# Nanobody designs against a Nif11-like leader peptide domain protein

The target is a Nif11-like leader peptide domain protein from Synechococcales.

Target sequence: MDPSSLPVSKRITLLVRALNGAEKTNQALATCADGDAMVDILLGASAKLGLRLTRRDLTETPPIRDWIWFKNNQPLITIGK

Starting nanobody, numbered sequentially: QVQLVESGGGLVQAGGTLKLSCAASGSISSFNYMAWYRQAPGKQRELVASIYRNGFELYADSVKGRFTISKDNAENTLYLRMNSLKPEDTAVYYCKAARRRRGRAFVYWGQGTQVTVSS

Folding the sequences together gives this model.
Amino acid sequence: MDPSSLPVSKRITLLVRALNGAEKTNQALATCADGDAMVDILLGASAKLGLRLTRRDLTETPPIRDWIWFKNNQPLITIGK
Amino acid sequence: QVQLVESGGGLVQAGGTLKLSCAASGSISSFNYMAWYRQAPGKQRELVASIYRNGFELYADSVKGRFTISKDNAENTLYLRMNSLKPEDTAVYYCKAARRRRGRAFVYWGQGTQVTVSS
């Protein structure tokens, strides 16, 4: 089966499901500093799975779009600086 | 502010090897990740490799098996060892580092070092 022939939304769903149990990847996603790093990690996972998702696919398609937005727009508390 | 300064670029024949360094003015152990990006003329900047605090490493498909990212926390330096260089690897290579402190993301970029691979 060639998953890259599926609609982008289906391929996003497959990517999200593949993250279950991917401990090192999930830890990197949870602790990365910004949304650009999150996209980089997810593009790498897409490549390993043969999903051929693009940066635009990730940034424009839920639920990953919303994860990236949240990471970039997390309220910041600035103390002393 | 952390400053990042790349070095080690230059002109090399196809099939050759180069080692890029990125010296940080502060401790690199505090970064959530560091990375190398590259930009060729007329193209968008692209990820080459990144290394995360938990040991996760990520490589662009075009460099996998040929390039190795590493860091030395004692020397506050990030490295990129580039083997089997091809003309298509010609680009300006940029060092990136990022960390989150008290909920705030800090992202730092170097000024870049030119790598030119001749056929």
């Amino acid at each position: 089966m060639d998953p890259s022939s599926l609609p982008v939304s289906k391929r996003i769903t497959l990517l999200v499901r593949a993250l279950n149990g991917a401990e090192k990847t999930n830890q990197a996603l949870a602790t990365c500093a910004d949304g650009d790093a999150m996209v980089d990690i997810l593009l790498g996972a897409s490549a390993k799975l043969g999903l051929r998702l693009t940066r635009r696919d990730l940034t424009e398609t839920p639920p990953i779009r919303d994860w990236i937005w949240f990471k970039n727009n997390q309220p910041l508390i600035t103390i002393g600086k | 502010q952390v400053q990042l300064v790349e070095s080690g670029g230059g002109l090399v024949q196809a099939g050759g090897t180069l080692k890029l360094s990125c010296a940080a003015s502060g401790s690199i152990s505090s970064f959530n990740y560091m990375a190398w990006y590259r930009q060729a003329p007329g193209k968008q900047r692209e990820l080459v490799a990144s290394i995360y605090r938990n040991g996760f490493e990520l490589y662009a498909d075009s460099v996998k098996g040929r390039f190795t990212i590493s860091k030395d926390n004692a020397e506050n330096t990030l490295y990129l060892r580039m083997n089997s260089l091809k003309p298509e690897d010609t680009a300006v290579y940029y060092c990136k580092a990022a960390r989150r402190r008290r909920g705030r993301a800090f992202v730092y970029w170097g000024q870049g070092t030119q790598v030119t691979v001749s056929s």

All structures and outcomes here are a model's predictions, plausible but untested by experiment.

## Y52L, N54F and G103A

Q: What happens with Y52L and N54F in CDR2, plus G103A in CDR3?

A: Computed binding drops sharply, and the model cannot place the nanobody reliably. Y52 lay against the target's A28 and I41, while N54 hydrogen-bonded to the backbone of its K24, something a phenylalanine side chain cannot do. G103 only grazed the target.

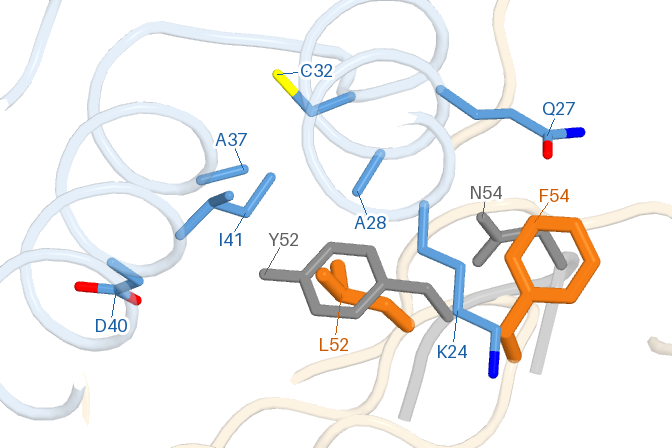
Y52L and N54F near target K24, A28 and I41, with old side chains gray, new ones orange and target residues blue. Dashes in these pictures mark polar contacts in a single prediction; the description keeps to bonds found in a majority of the models.

## F56L

Q: How does leucine do in place of CDR2's F56?

A: It is predicted to bind worse. The ring covered the target's A28 and I41, whereas leucine rests against its K24 instead. Uncovering that hydrophobic patch probably explains the loss.

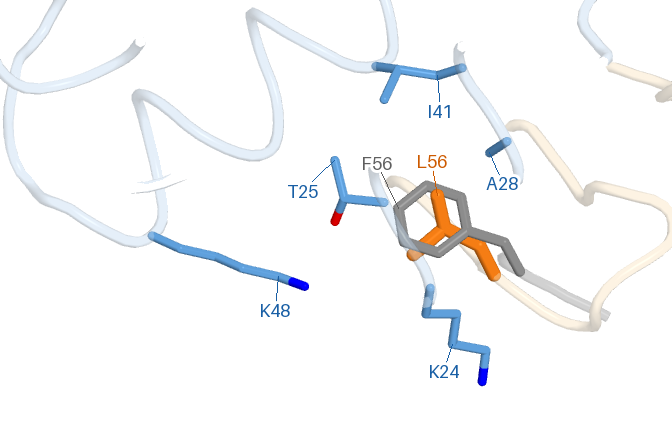
F56L with target K24, A28 and I41.

## Y33N and L58I

Q: What about Y33N in CDR1 with L58I in CDR2?

A: Computed binding goes up, making this the current lead. N33 keeps tyrosine's hydrogen bond to the target's D34 and adds one to its A33 backbone. I58 lies against target I41, where leucine met the charged D40. The binder's Y52 also gains contact with target C32 and a hydrogen bond to the A37 backbone. Either change could be responsible.

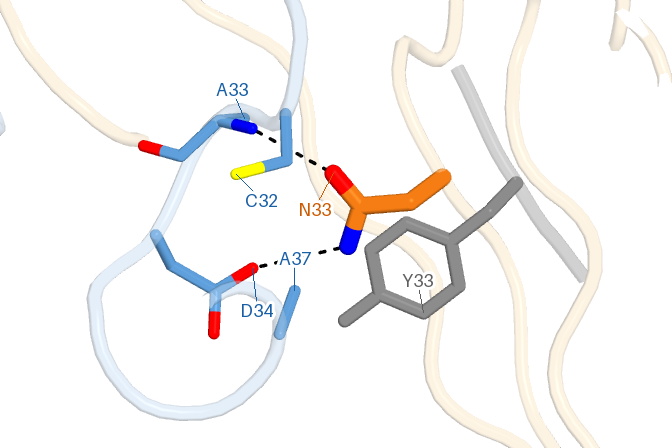
Y33N with target C32, A33, D34 and A37.

## I58P, R100T and R104G

Q: Where does I58P lead alongside the CDR3 changes R100T and R104G?

A: Predicted binding falls steeply, with no dependable pose. I58 touched the target's I41 and R100 its A33, while R104 had no lasting contact. Proline may distort the strand at 58, and threonine lacks arginine's reach.

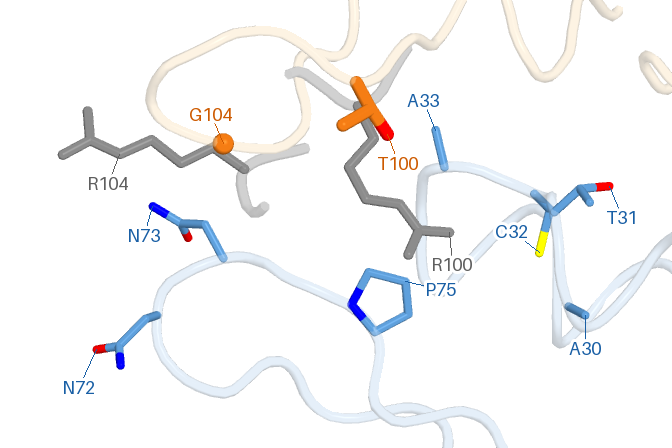
R100T and R104G, overlaid on the lead's pose, near target T31, A33 and N72.

## N32F, N33K and R104E

Q: How do N32F and N33K in CDR1 fare with R104E?

A: The design is predicted to bind much worse, and its placement is uncertain. N32 hydrogen-bonded to the target's T31 backbone, and N33 to its A33 backbone and D34. Lysine might seem a match for that aspartate, but both replacements may be too large to sit so close to the backbone.

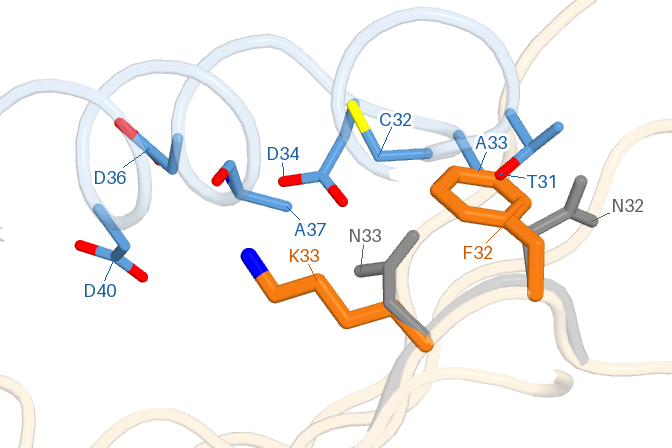
N32F and N33K, overlaid on the lead's pose, near target T31, A33 and D34.

## Y52H, F56L and A105S

Q: What if Y52H and F56L join A105S in CDR3?

A: Computed binding rises, and all three changes enter the current lead. H52 trades tyrosine's hydrogen bond to the target's A37 backbone for bonds to its T31 and A28 backbone. This time L56 retains the ring's contacts with target K24, A28 and I41. Serine's hydroxyl lets position 105 hydrogen-bond to the target's A33 backbone, where alanine only brushed past. This design cannot apportion the credit.

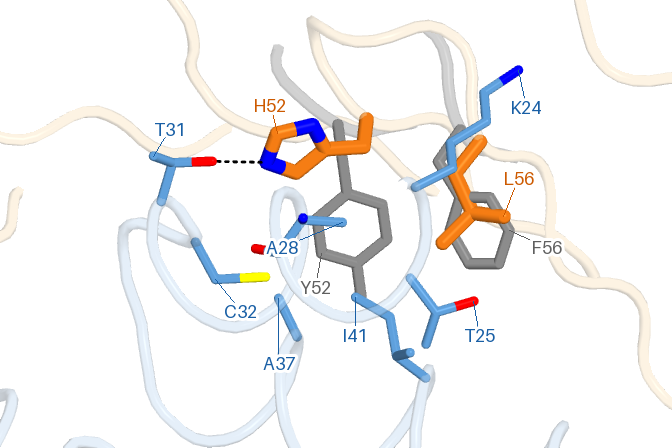
Y52H and F56L with target K24, A28, T31 and I41.

## H52G, R99V and S105L

Q: What comes of combining H52G, R99V and S105L?

A: Computed binding goes down a long way, and no clear pose emerges. Glycine removes the ring that lay against the target's A28, T31 and C32, and leucine lacks the hydroxyl S105 offered its A33 backbone. R99 was only marginally in contact.

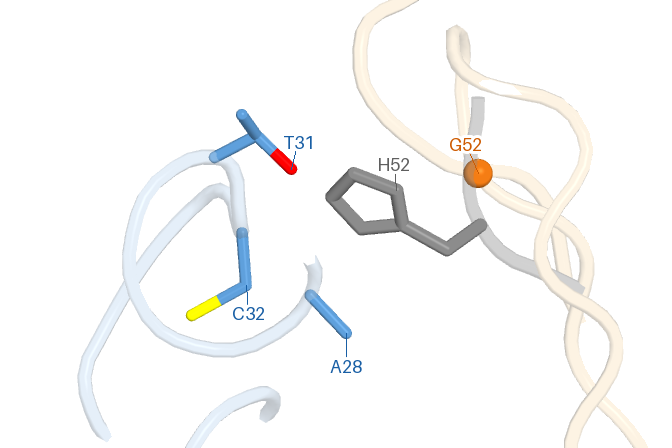
H52G with target A28, T31 and C32.

## N54T

Q: What does N54T do on its own?

A: It is predicted to bind far worse. N54 hydrogen-bonded to the target's Q27 and K24 backbone, whereas threonine merely touches Q27. Nearby, the binder's H52 loses its hydrogen bonds to target A28 and T31. Asparagine's longer reach seems to help position this loop.

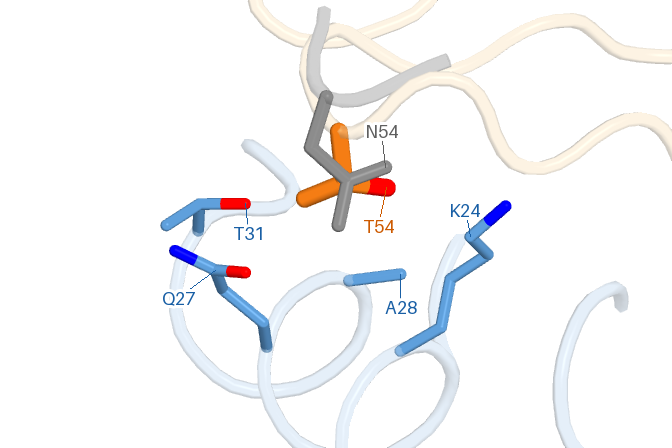
N54T with target K24, Q27, A28 and T31.

## N32Q, L56K and R100T

Q: How does the lead respond to N32Q, L56K and R100T?

A: Predicted binding is much weaker, without a settled pose. Glutamine lengthens the side chain that bonded to the target's T31 backbone, and threonine shortens the one resting on its A33. Lysine brings a positive charge to a hydrophobic patch beside the target's own K24. Any of these could hurt.

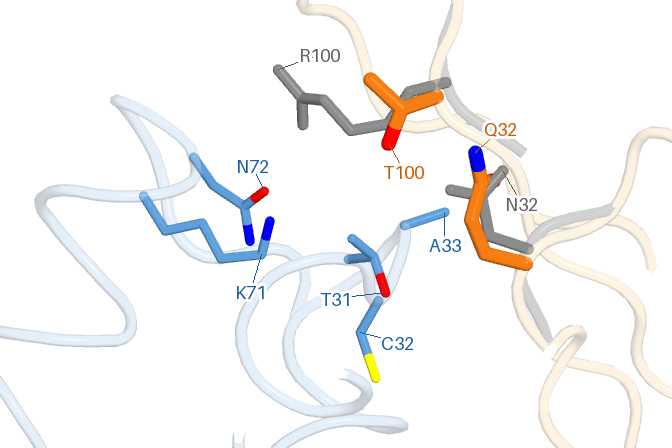
N32Q and R100T, overlaid on the lead's pose, near target T31, A33 and K71.

## L56I

Q: How does isoleucine compare with leucine at 56?

A: Computed binding goes down. I56 still touches the target's K24 but loses its A28 and I41. The two side chains are equal in size, so isoleucine's branch near the backbone probably fits less well.

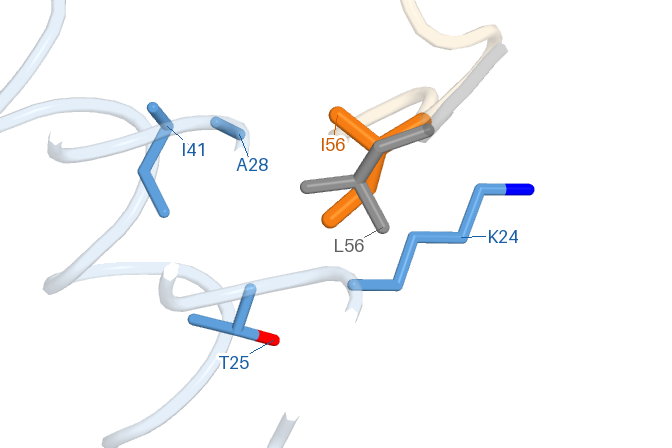
L56I with target K24, A28 and I41.

## L56G and S105G

Q: What follows from L56G and S105G together?

A: The design is predicted to bind far worse and has no reliable placement. Glycine offers no side chain to cover the target's A28 and I41 or to bond to its A33 backbone, and may loosen both loops.

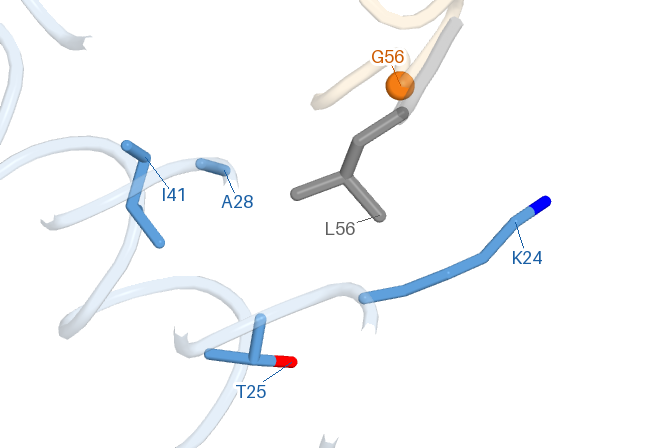
L56G with target K24, A28 and I41.

## G55S, A98K and S105T

Q: What is the effect of G55S in CDR2 with A98K and S105T in CDR3?

A: Computed binding plunges, leaving the pose unresolved. G55 skimmed the target's K24, and A98 its A33 and D34. Threonine keeps a hydroxyl at 105, so the old contacts give no obvious cause. Added bulk is one possibility.

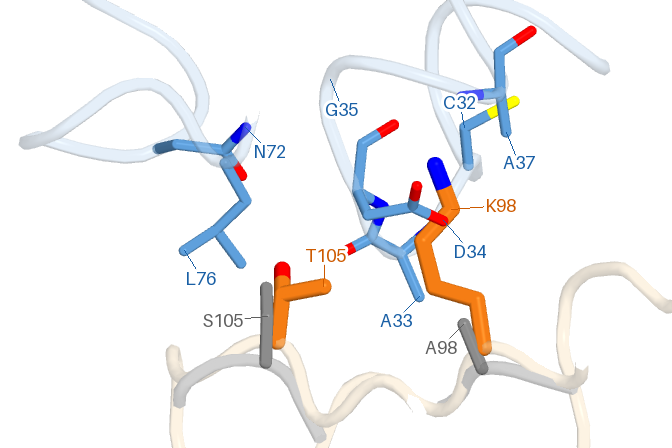
A98K and S105T, overlaid on the lead's pose, near target A33 and D34.

## N32D, N33T and R100L

Q: How do N32D, N33T and R100L play out?

A: Predicted binding drops heavily. D32 loses the hydrogen bond to the target's T31 backbone, perhaps because aspartate lacks asparagine's donor group. T33 makes no lasting contact, and L100 only grazes the target. CDR2 suffers too, with the binder's L56 leaving target I41.

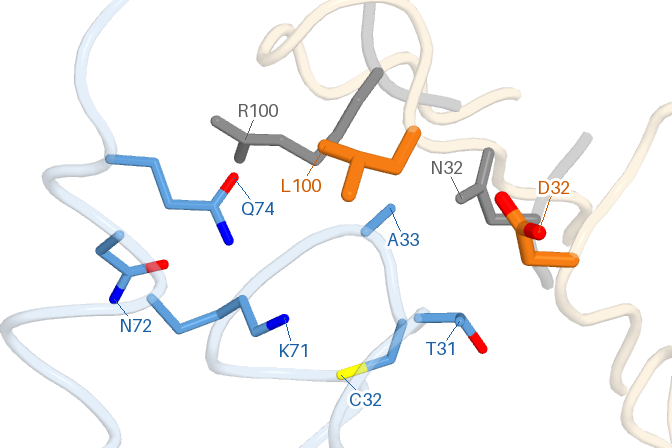
N32D and R100L with target T31, A33 and Q74.

## K96R, R99L and R100P

Q: What happens when CDR3 takes K96R, R99L and R100P?

A: Computed binding is far lower, and the model finds no convincing pose. K96 formed a salt bridge with the target's D34, and arginine keeps the charge but alters the geometry. The other changes remove positive charges near its A33, and proline may also reshape the loop.

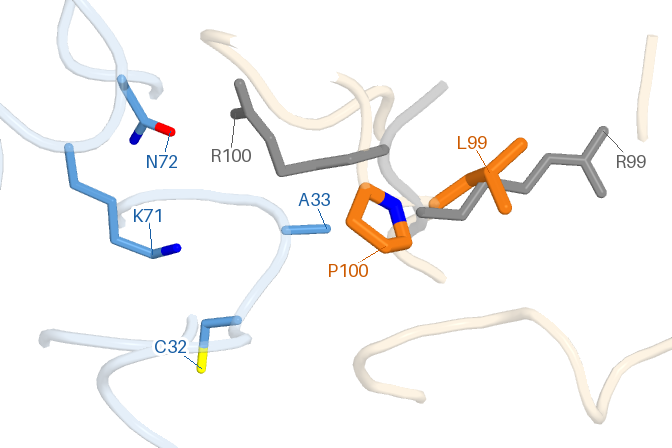
R99L and R100P, overlaid on the lead's pose, near target A33 and K71.

## N32R

Q: What does N32R alone bring?

A: The nanobody is predicted to bind much worse, with no trustworthy pose. N32 sat against the target's A33 and hydrogen-bonded to its T31 backbone. Arginine can donate hydrogen bonds too, but is probably too long here.

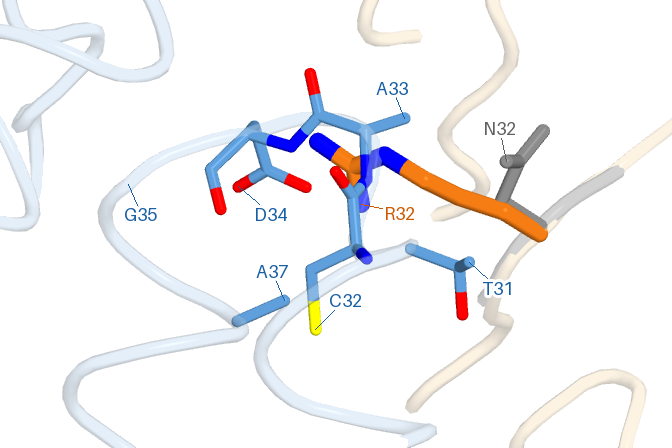
N32R, overlaid on the lead's pose, near target T31, A33 and D34.

## N54S, R99Q and S105D

Q: How about N54S, R99Q and S105D?

A: Computed binding falls substantially, and the placement is unclear. Serine may be too short for N54's bonds to the target's K24 and Q27, consistent with N54T. Aspartate at 105 puts a negative charge near the target's D34, while R99 had little contact to lose.

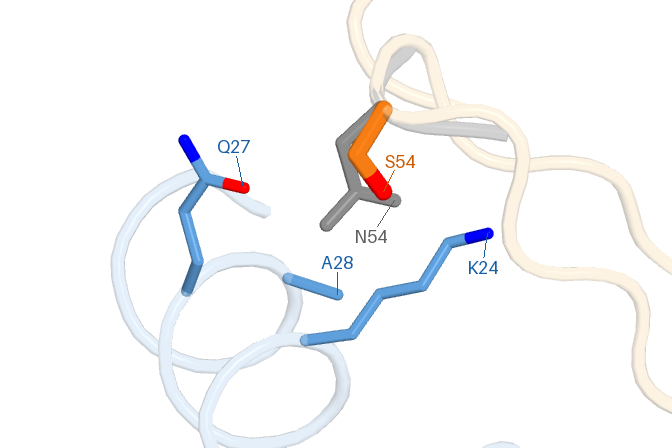
N54S with target K24, Q27 and A28.

## H52Y

Q: What if position 52 returns to tyrosine?

A: The design is predicted to bind better and becomes the current lead. Y52 gives up histidine's hydrogen bonds to target A28 and T31, but reaches I41 and bonds to the A37 backbone. The larger ring probably fills the space between these helices better. The earlier three-change gain therefore seems to have come from F56L, A105S or both.

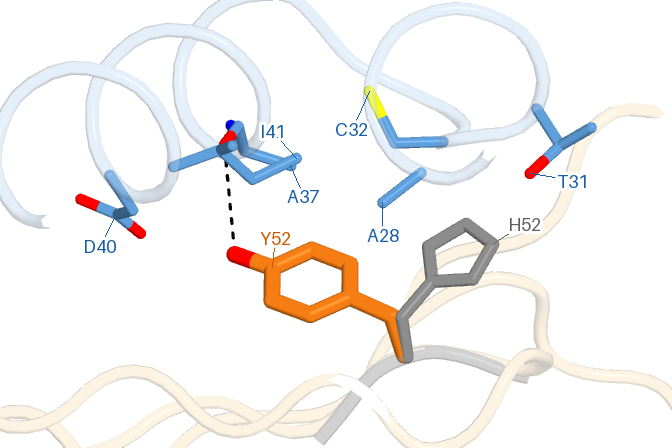
H52Y with target A28, T31, A37 and I41.

## Y52G and I58T

Q: What results from Y52G with I58T?

A: Computed binding goes down sharply, and no firm pose remains. Y52 covered the target's A28, C32 and I41, while I58 lay on its I41 and G44. Both changes strip hydrophobic surface from around that isoleucine, a likely cause.

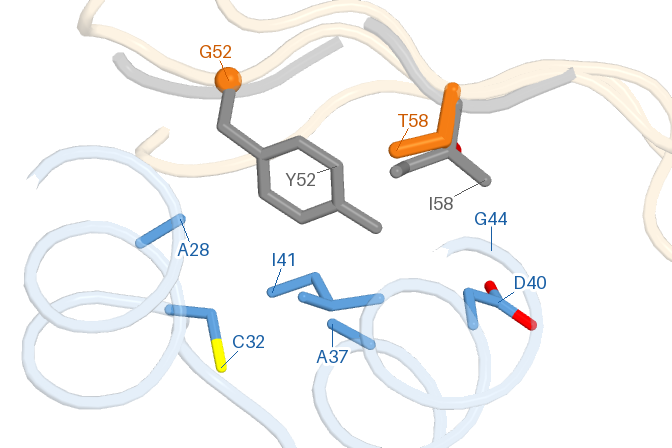
Y52G and I58T, overlaid on the lead's pose, near target A28, I41 and G44.

## K96L, A98I and S105N

Q: How does CDR3 fare with K96L, A98I and S105N?

A: Predicted binding is far weaker, and the nanobody adopts a different pose. L96 cannot form the salt bridge with the target's D34. I98 now rests on target T31 and A33, and N105 swaps the A33 hydrogen bond for bonds to the A30 and I77 backbones. These evidently fail to compensate.

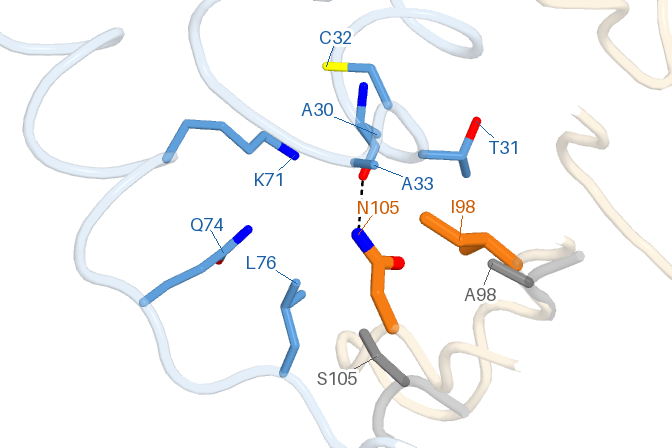
A98I and S105N, with the old binder overlaid on the new pose, near target A30, T31 and A33.

## The final design

The best design carries Y33N, F56L, L58I and A105S, with tyrosine back at 52. It is predicted to bind far better than the start, and the model is confident in its interface.

Final sequence: QVQLVESGGGLVQAGGTLKLSCAASGSISSFNNMAWYRQAPGKQRELVASIYRNGLEIYADSVKGRFTISKDNAENTLYLRMNSLKPEDTAVYYCKAARRRRGRSFVYWGQGTQVTVSS

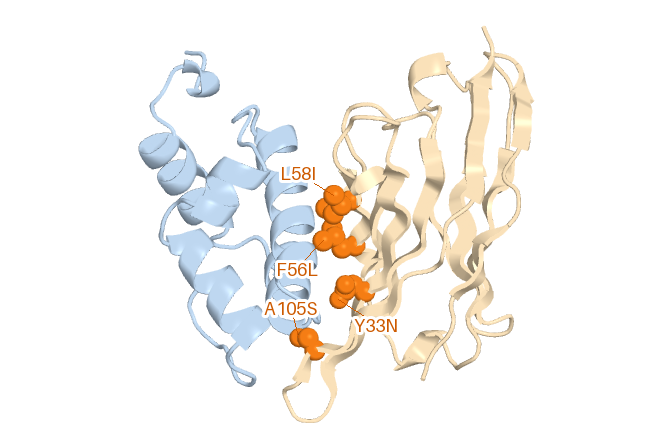
The final complex, with the target pale blue, the binder pale orange and side chains that differ from the start as orange spheres.

## What this target wants

The predictions favor hydrophobic cover for the target's A28 and I41, supplied by the binder's Y52, L56 and I58. Tyrosine beats histidine at 52. Leucine beats isoleucine at 56, although whether it improves on phenylalanine is unsettled.

Along the target's T31 to D34 stretch, they favor compact hydrogen-bond donors: the binder's N32, N33 and S105. Its K96 pairs with target D34, and R100 reaches the A33 and K71 backbones despite K71's like charge. Elsewhere, the binder's N54 bonds to target K24 and Q27, and framework residues Y37 and L47 meet target D40, though those two were never varied.

The clearest things to avoid are arginine at 32 and threonine at 54, each costly alone. Designs that put glycine at 52 or 56, or replaced K96 or R100, also had much weaker predicted binding, but always alongside other changes.